# Editing a minibinder against an archaeal cobalt chelatase

The target is a cobalt chelatase from Archaea, possibly a single domain of it.

Target sequence: MIPKVTICNGCCCGRIEIGNKPVPLDELKRAWVEQDLQGAVKLSSTYCLGPCSMNNVALLTIEGKRVWLGKLDDKIHYDAIVEWGVKISQNPDDSDLPDILKPLRFVPN

Starting binder: MSEEELREFVRRYYKDNGPEMTLEFFRYRSGLFGEDKPEDDKEAFKEYLLSYGFPSVYKVFFEEPNSEEQREVARRLVKIAEEVVAEN

Predicted complex (target, then binder):
Amino acid sequence: MIPKVTICNGCCCGRIEIGNKPVPLDELKRAWVEQDLQGAVKLSSTYCLGPCSMNNVALLTIEGKRVWLGKLDDKIHYDAIVEWGVKISQNPDDSDLPDILKPLRFVPN
Amino acid sequence: MSEEELREFVRRYYKDNGPEMTLEFFRYRSGLFGEDKPEDDKEAFKEYLLSYGFPSVYKVFFEEPNSEEQREVARRLVKIAEEVVAEN
Repeated sequence: MIPKVTICNGCCCGRIEIGNKPVPLDELKRAWVEQDLQGAVKLSSTYCLGPCSMNNVALLTIEGKRVWLGKLDDKIHYDAIVEWGVKISQNPDDSDLPDILKPLRFVPN
Repeated sequence: MSEEELREFVRRYYKDNGPEMTLEFFRYRSGLFGEDKPEDDKEAFKEYLLSYGFPSVYKVFFEEPNSEEQREVARRLVKIAEEVVAEN
């Protein structure tokens, strides 16, 4: 099963007109091409992932496991998601989160 | 699915995300189970249901799908969302 990054953008995520932070989806797409990730890690986008109170939200999936990230409010958080993708593409057995993302992990209730 | 199970799902979503997002979430989802709808959006809904523990809802939409039942349940969820929001 190929690892996957799912980015929400539209419903609550990325709606700067209501005070939420931008989602750099075009930059992420460019990084996927530049880092040659397209065969190793899937980048997906959706209007809404569901947990809108945690916006901006992303979901990382590897080996049937789910890592929910919330309060993504800075470009450096999305840069760290790219870093995770690069790491997994080089060594799929090392799926540990970059340190900056660890406190953004949340457990669905 | 029972009406009470559907209400439980909506009320839990409302508690977590508030009134505006409850309407947005269920109205958007009511359109996913027609023909030719984006697969990534269906997958996102699936991941949400599995992560947040709504197995009966997951079954209706993803395990033994019946398009008429899916549409009916989706419509009822919107109606319930409107009622729950009106209750505050």

All structures and binding effects here are computed predictions, not experimental measurements.

## Variant 1

In the binder's first helix, aspartate 16 goes to threonine and asparagine 17 to leucine. Predicted affinity falls. Asn17 hydrogen-bonded to the backbone of target Cys52 and Ser53, whereas leucine can only rest against Cys52. Thr16 touches Ser53 without the former backbone bond, and binder Tyr13 loses its bond to target Gly50. This loop seems to favor polar partners.

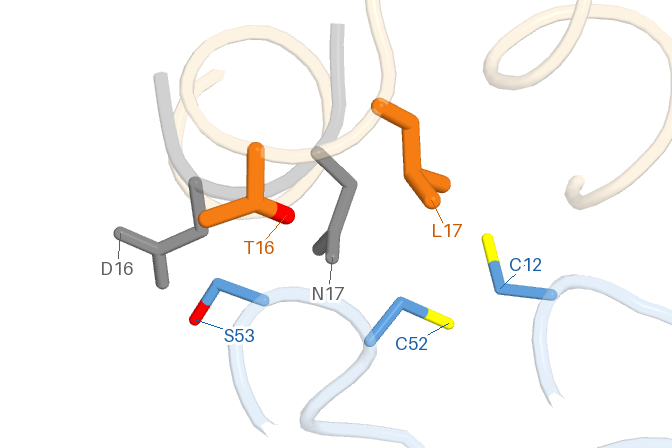
Leu17 and Thr16 near target Cys12, Cys52 and Ser53, with the old binder laid onto the new pose (old side chains gray, new orange, target blue). The close-ups each come from a single predicted structure, whose polar contacts are dashed; the text counts only contacts that most of the models share.

## Variant 2

Tyrosine 13 becomes histidine, aspartate 16 leucine and, in the third helix, glutamate 47 glutamine. The modelled interaction gets weaker. His13 still touches target Gly50 but lacks tyrosine's hydrogen bond, and neutral Gln47 trades a salt bridge with target Arg66 for a hydrogen bond. Either loss could matter. Leu16 keeps the backbone bond to target Ser53.

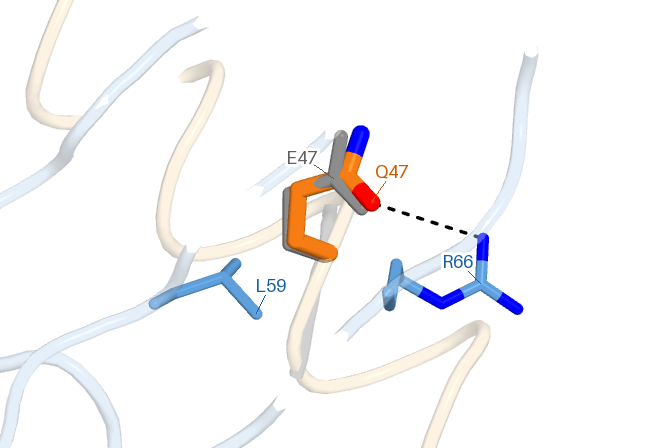
Glutamate 47 to glutamine, beside target Leu59 and Arg66.

## Variant 3

Changing arginine 12 to leucine, aspartate 40 to tyrosine and tyrosine 52 to tryptophan makes binding much less likely, by the model. No reliable complex emerges. Previously, Arg12 grazed target Asn109, Asp40 hydrogen-bonded to target Ser44, and Tyr52 lay against target Pro51 and Pro108. The larger rings may not fit, though no edit can be singled out.

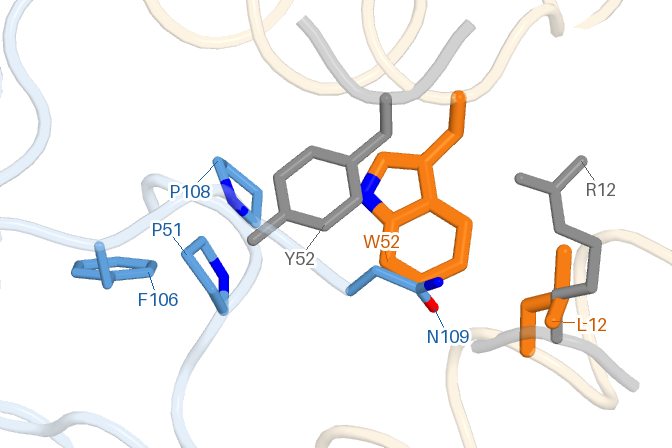
Trp52 and Leu12 with target Pro51, Phe106, Pro108 and Asn109.

## Variant 4

Phenylalanine 25 to lysine, in the second helix, joins aspartate 40 to glutamine and tyrosine 48 to leucine. Predicted affinity drops sharply, and the binder's placement becomes uncertain. Both rings covered target Gly50, with Tyr48 also reaching Pro51. Glycine leaves its backbone exposed, a surface that flat rings probably cover better than these replacements.

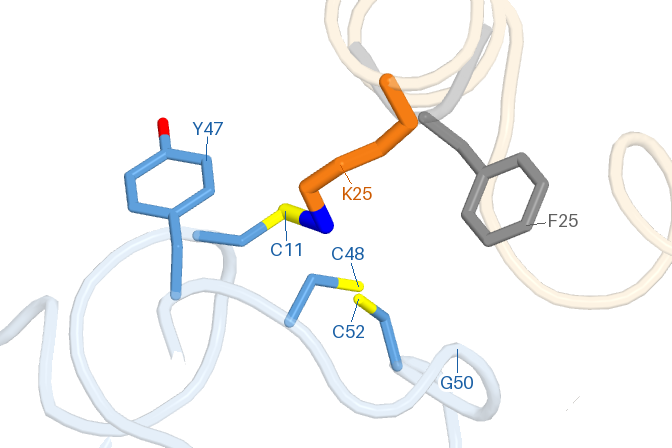
Phenylalanine 25 to lysine, near target Cys11, Tyr47, Cys48, Gly50 and Cys52.

## Variant 5

Arginine 12 to glutamate, phenylalanine 25 to leucine and arginine 29 to alanine give a poorer predicted binder. Leu25 touches target Cys48 instead of Gly50, Ala29 cannot make arginine's hydrogen bond to the Cys48 backbone, and Glu12 finds no lasting partner. Uncovering Gly50 may contribute.

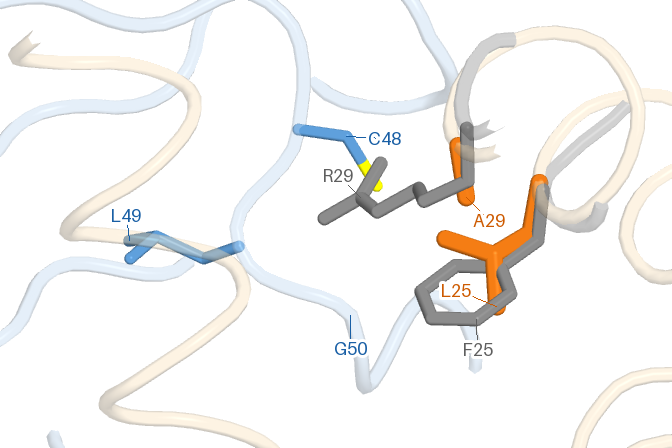
Leu25 and Ala29 with target Cys48, Leu49 and Gly50.

## Variant 6

Glutamate 47 to glutamine with tyrosine 48 to leucine is expected to reduce affinity greatly. The model finds no convincing arrangement. Gln47 still allowed a complex in variant 2, while Leu48 also appeared in variant 4, so suspicion falls on removing the ring from target Gly50 and Pro51.

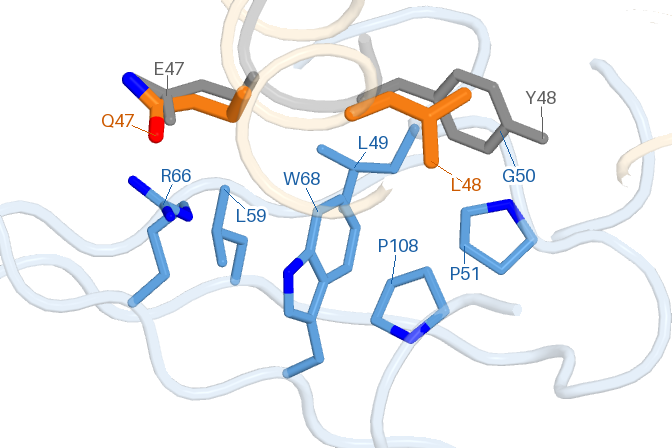
Leu48 and Gln47 among target Leu49, Gly50, Pro51, Leu59, Arg66, Trp68 and Pro108.

## Variant 7

With arginine 29 changed to tyrosine and leucine 50 to lysine, predicted affinity is about the same. Tyr29 preserves the hydrogen bond to the target's Cys48 backbone. Lys50 lies along target Arg66 as leucine did, despite their like charges. The starting binder remains the working design.

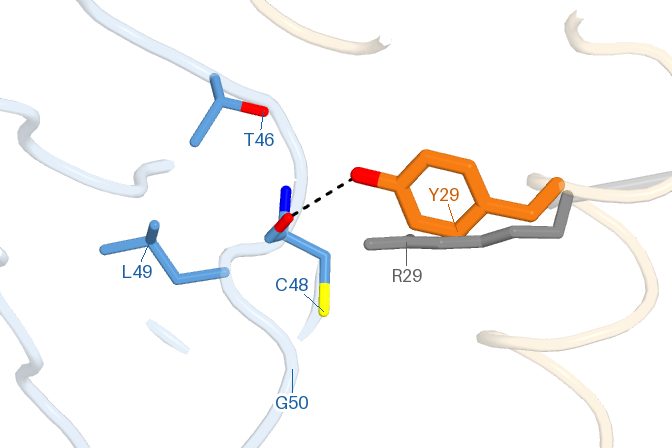
Arginine 29 to tyrosine, beside target Thr46, Cys48, Leu49 and Gly50.

## Variant 8

Aspartate 16 becomes glutamate, asparagine 17 alanine and methionine 21 lysine. The result is less likely to bind, by the model. Glu16 bonds to target Cys52 and Ser53, but Ala17 gives up asparagine's bonds there. Lys21 leaves Cys52 for target Cys11 and Cys12, bringing positive charge near Arg15, and binder Phe25 slips off Gly50. The new contacts apparently do not repay the losses.

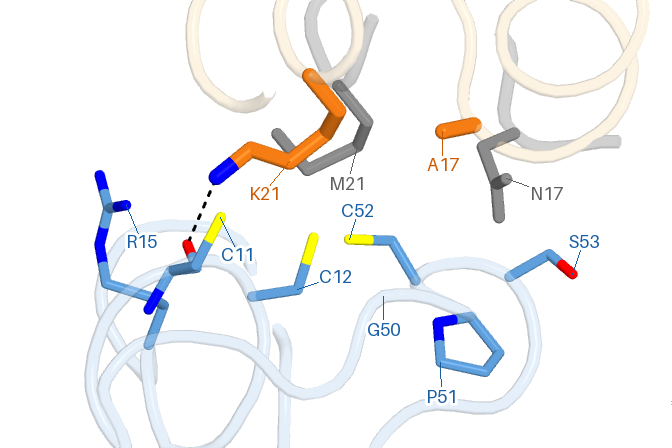
Lys21 and Ala17 near target Cys11, Cys12, Arg15 and Gly50 through Ser53.

## Variant 9

Alanine 44 to serine and tyrosine 48 to phenylalanine, both in the third helix, weaken the modelled interaction. Ser44 adds hydrogen bonds to target Thr46 and Cys48, and Phe48 still covers target Gly50 and Pro51, so the contacts do not explain the decline. Burying serine's hydroxyl or losing tyrosine's may carry a cost.

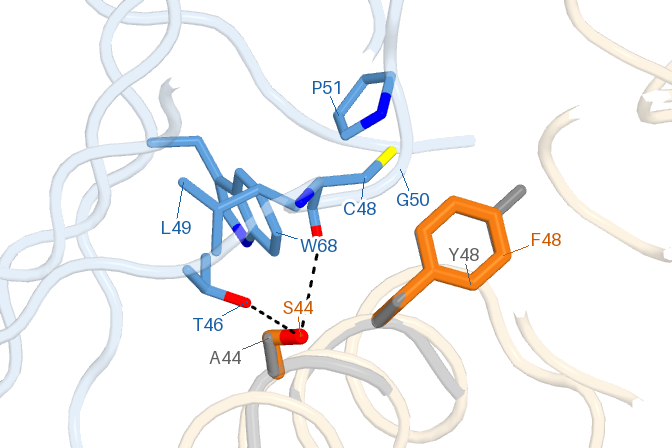
Phe48 and Ser44 with target Thr46, Cys48 through Pro51, and Trp68.

## Variant 10

Aspartate 41 to threonine and alanine 44 to tryptophan yield a far poorer predicted binder, with no dependable docking. Asp41 hydrogen-bonded to target Thr46 and the backbone of Tyr47, while Ala44 sat against Thr46. Threonine may miss those bonds, and tryptophan probably crowds a space suited to a methyl group.

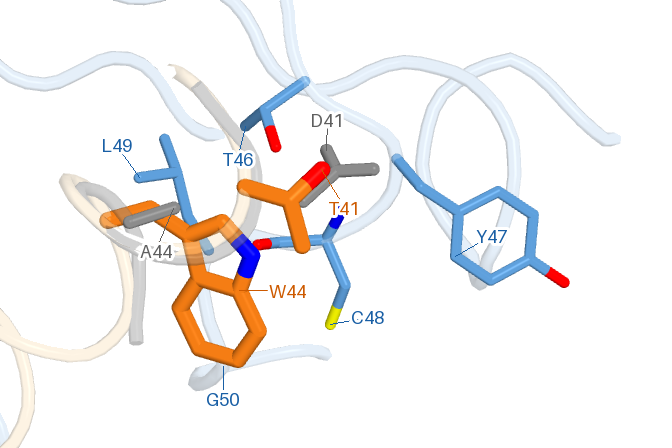
Trp44 and Thr41 beside target Thr46 through Gly50.

## Variant 11

Asparagine 17 goes to threonine, arginine 29 to valine and tyrosine 48 to lysine. Predicted affinity falls steeply, leaving no trustworthy complex. The edits replace side chains that bonded to the target backbone at Cys48, Cys52 and Ser53, and again remove the ring over Gly50 and Pro51, a plausible cause shared with variants 4 and 6.

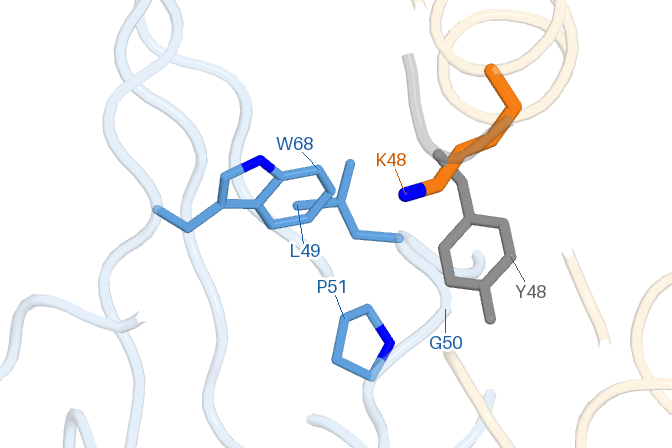
Tyrosine 48 to lysine, near target Leu49, Gly50, Pro51 and Trp68.

## Variant 12

Tyrosine 13 to phenylalanine and serine 51 to proline make the modelled interaction much weaker. The binder has no clear placement. Both edits remove hydroxyls from residues that made hydrogen bonds, Tyr13 to target Gly50 and Ser51 to target Trp68. Proline may also distort the third helix.

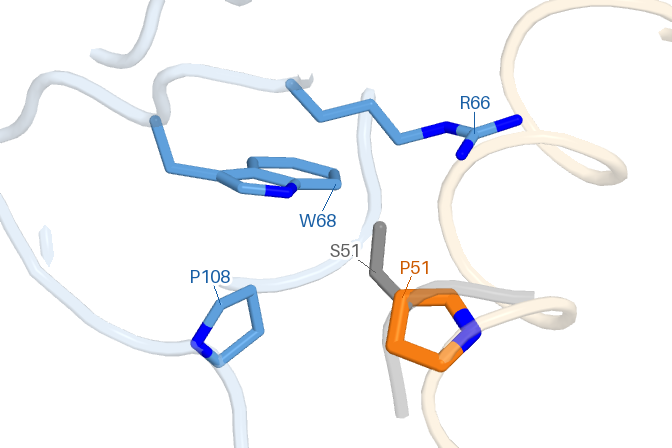
Serine 51 to proline, beside target Arg66, Trp68 and Pro108.

## Variant 13

Aspartate 16 to lysine, glutamate 24 to arginine and aspartate 40 to glutamate are expected to enhance affinity. Lys16 keeps the backbone bond to target Ser53 and reaches Asn109, adding hydrogen bonds and packing. Arg24 retains glutamate's contacts with target Cys11 and Tyr47 and adds a bond to the Cys11 backbone. It approaches target Arg15, whose charge may be offset by a new salt bridge from binder Glu20. Glu40 loses the bond to target Ser44.

The longer reach at positions 16 and 24 plausibly helps, though neither is tested alone. This becomes the working design.

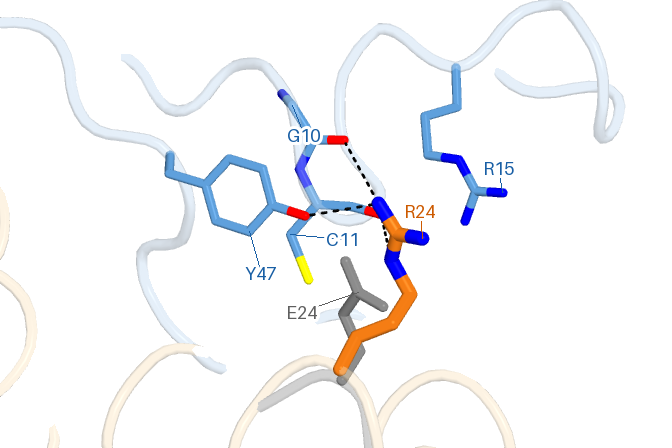
Glutamate 24 to arginine, near target Gly10, Cys11, Arg15 and Tyr47.

## Variant 14

In the second helix, methionine 21 becomes alanine and serine 30 glutamate. Predicted affinity rises. Methionine touched target Cys11, Cys12 and Cys52, while alanine touches only Cys52, and position 30 stays off the interface. Binder Arg24 now lies against target Arg15, perhaps using the freed room, but its bond to target Tyr47 disappears, as does Glu20's salt bridge. The contacts do not clearly explain the gain. Both edits carry forward.

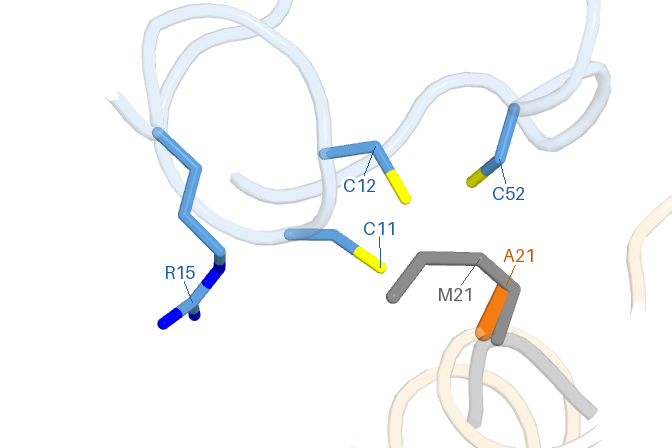
Methionine 21 to alanine, with target Cys11, Cys12, Arg15 and Cys52.

## Variant 15

Tyrosine 28 to serine, in the second helix, and lysine 37 to glycine, in the following loop, give a better predicted binder. Ser28 still touches target Tyr47, and position 37 has no steady partner before or after. Binder Asp41 gains packing against target Thr46, while Arg29 loses its bond to Cys48. Less bulk or a more flexible loop may let the helices settle. Both edits join the working design.

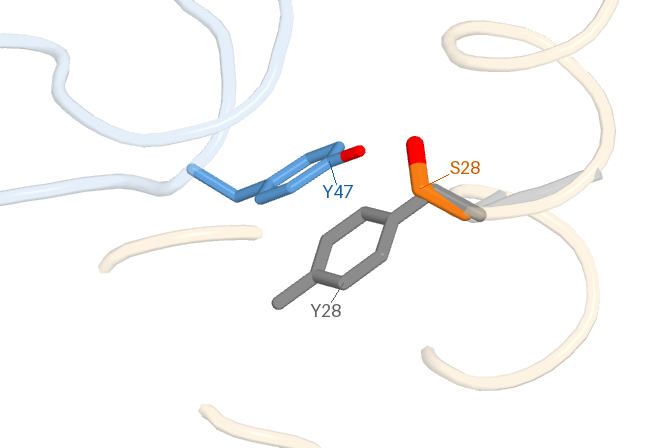
Tyrosine 28 to serine, beside target Tyr47.

## Variant 16

Lysine 46 to arginine and serine 51 to aspartate leave predicted affinity essentially unchanged. Position 46 stays away from the target. Asp51 keeps serine's contacts with target Trp68 and Pro108 and takes over the Arg66 salt bridge from binder Glu47, which, like Glu43, now pairs with target Lys4. The exchange brings no evident benefit, and neither edit is kept.

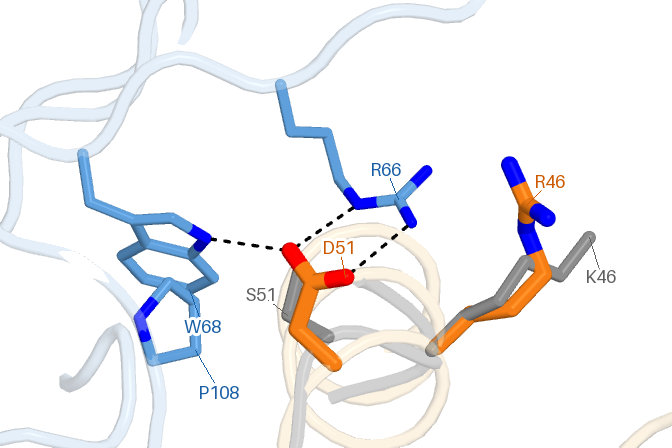
Asp51 and Arg46 with target Arg66, Trp68 and Pro108.

## The final design

The best design is variant 15, which includes the edits of variants 13 and 14. It is a far better predicted binder than the start, with a confidently modelled interface.

Final sequence: MSEEELREFVRRYYKKNGPEATLRFFRSREGLFGEDGPEEDKEAFKEYLLSYGFPSVYKVFFEEPNSEEQREVARRLVKIAEEVVAEN

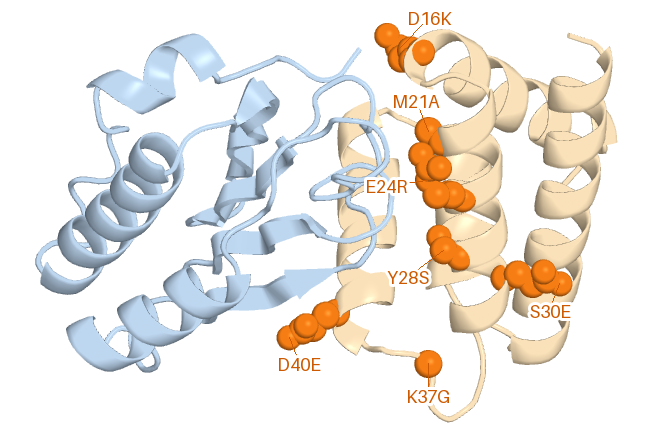
The final complex, with the target pale blue, the binder pale orange and side chains that differ from the start as orange spheres.

## What this target wants

The predictions favor aromatic rings around the target's Gly50 and Pro51, supplied by binder Tyr13, Phe25, Tyr48 and Tyr52. Around them, they favor hydrogen-bonding side chains: Asn17 for target Cys52 and Ser53, Asp41 for Thr46 and Tyr47, and Ser51 or aspartate for Trp68. An acidic partner for target Arg66, such as Glu47, also appears useful.

Long, basic side chains at binder positions 16 and 24 reach target Asn109 and Cys11. Small ones suit positions 21, 28 and 44, while positions 29 and 50 seem more tolerant.

The predictions argue against a nonaromatic residue at 48, replacing Asn17, bulk at 44 and proline at 51. Because the edits came in groups, each of these preferences remains an inference.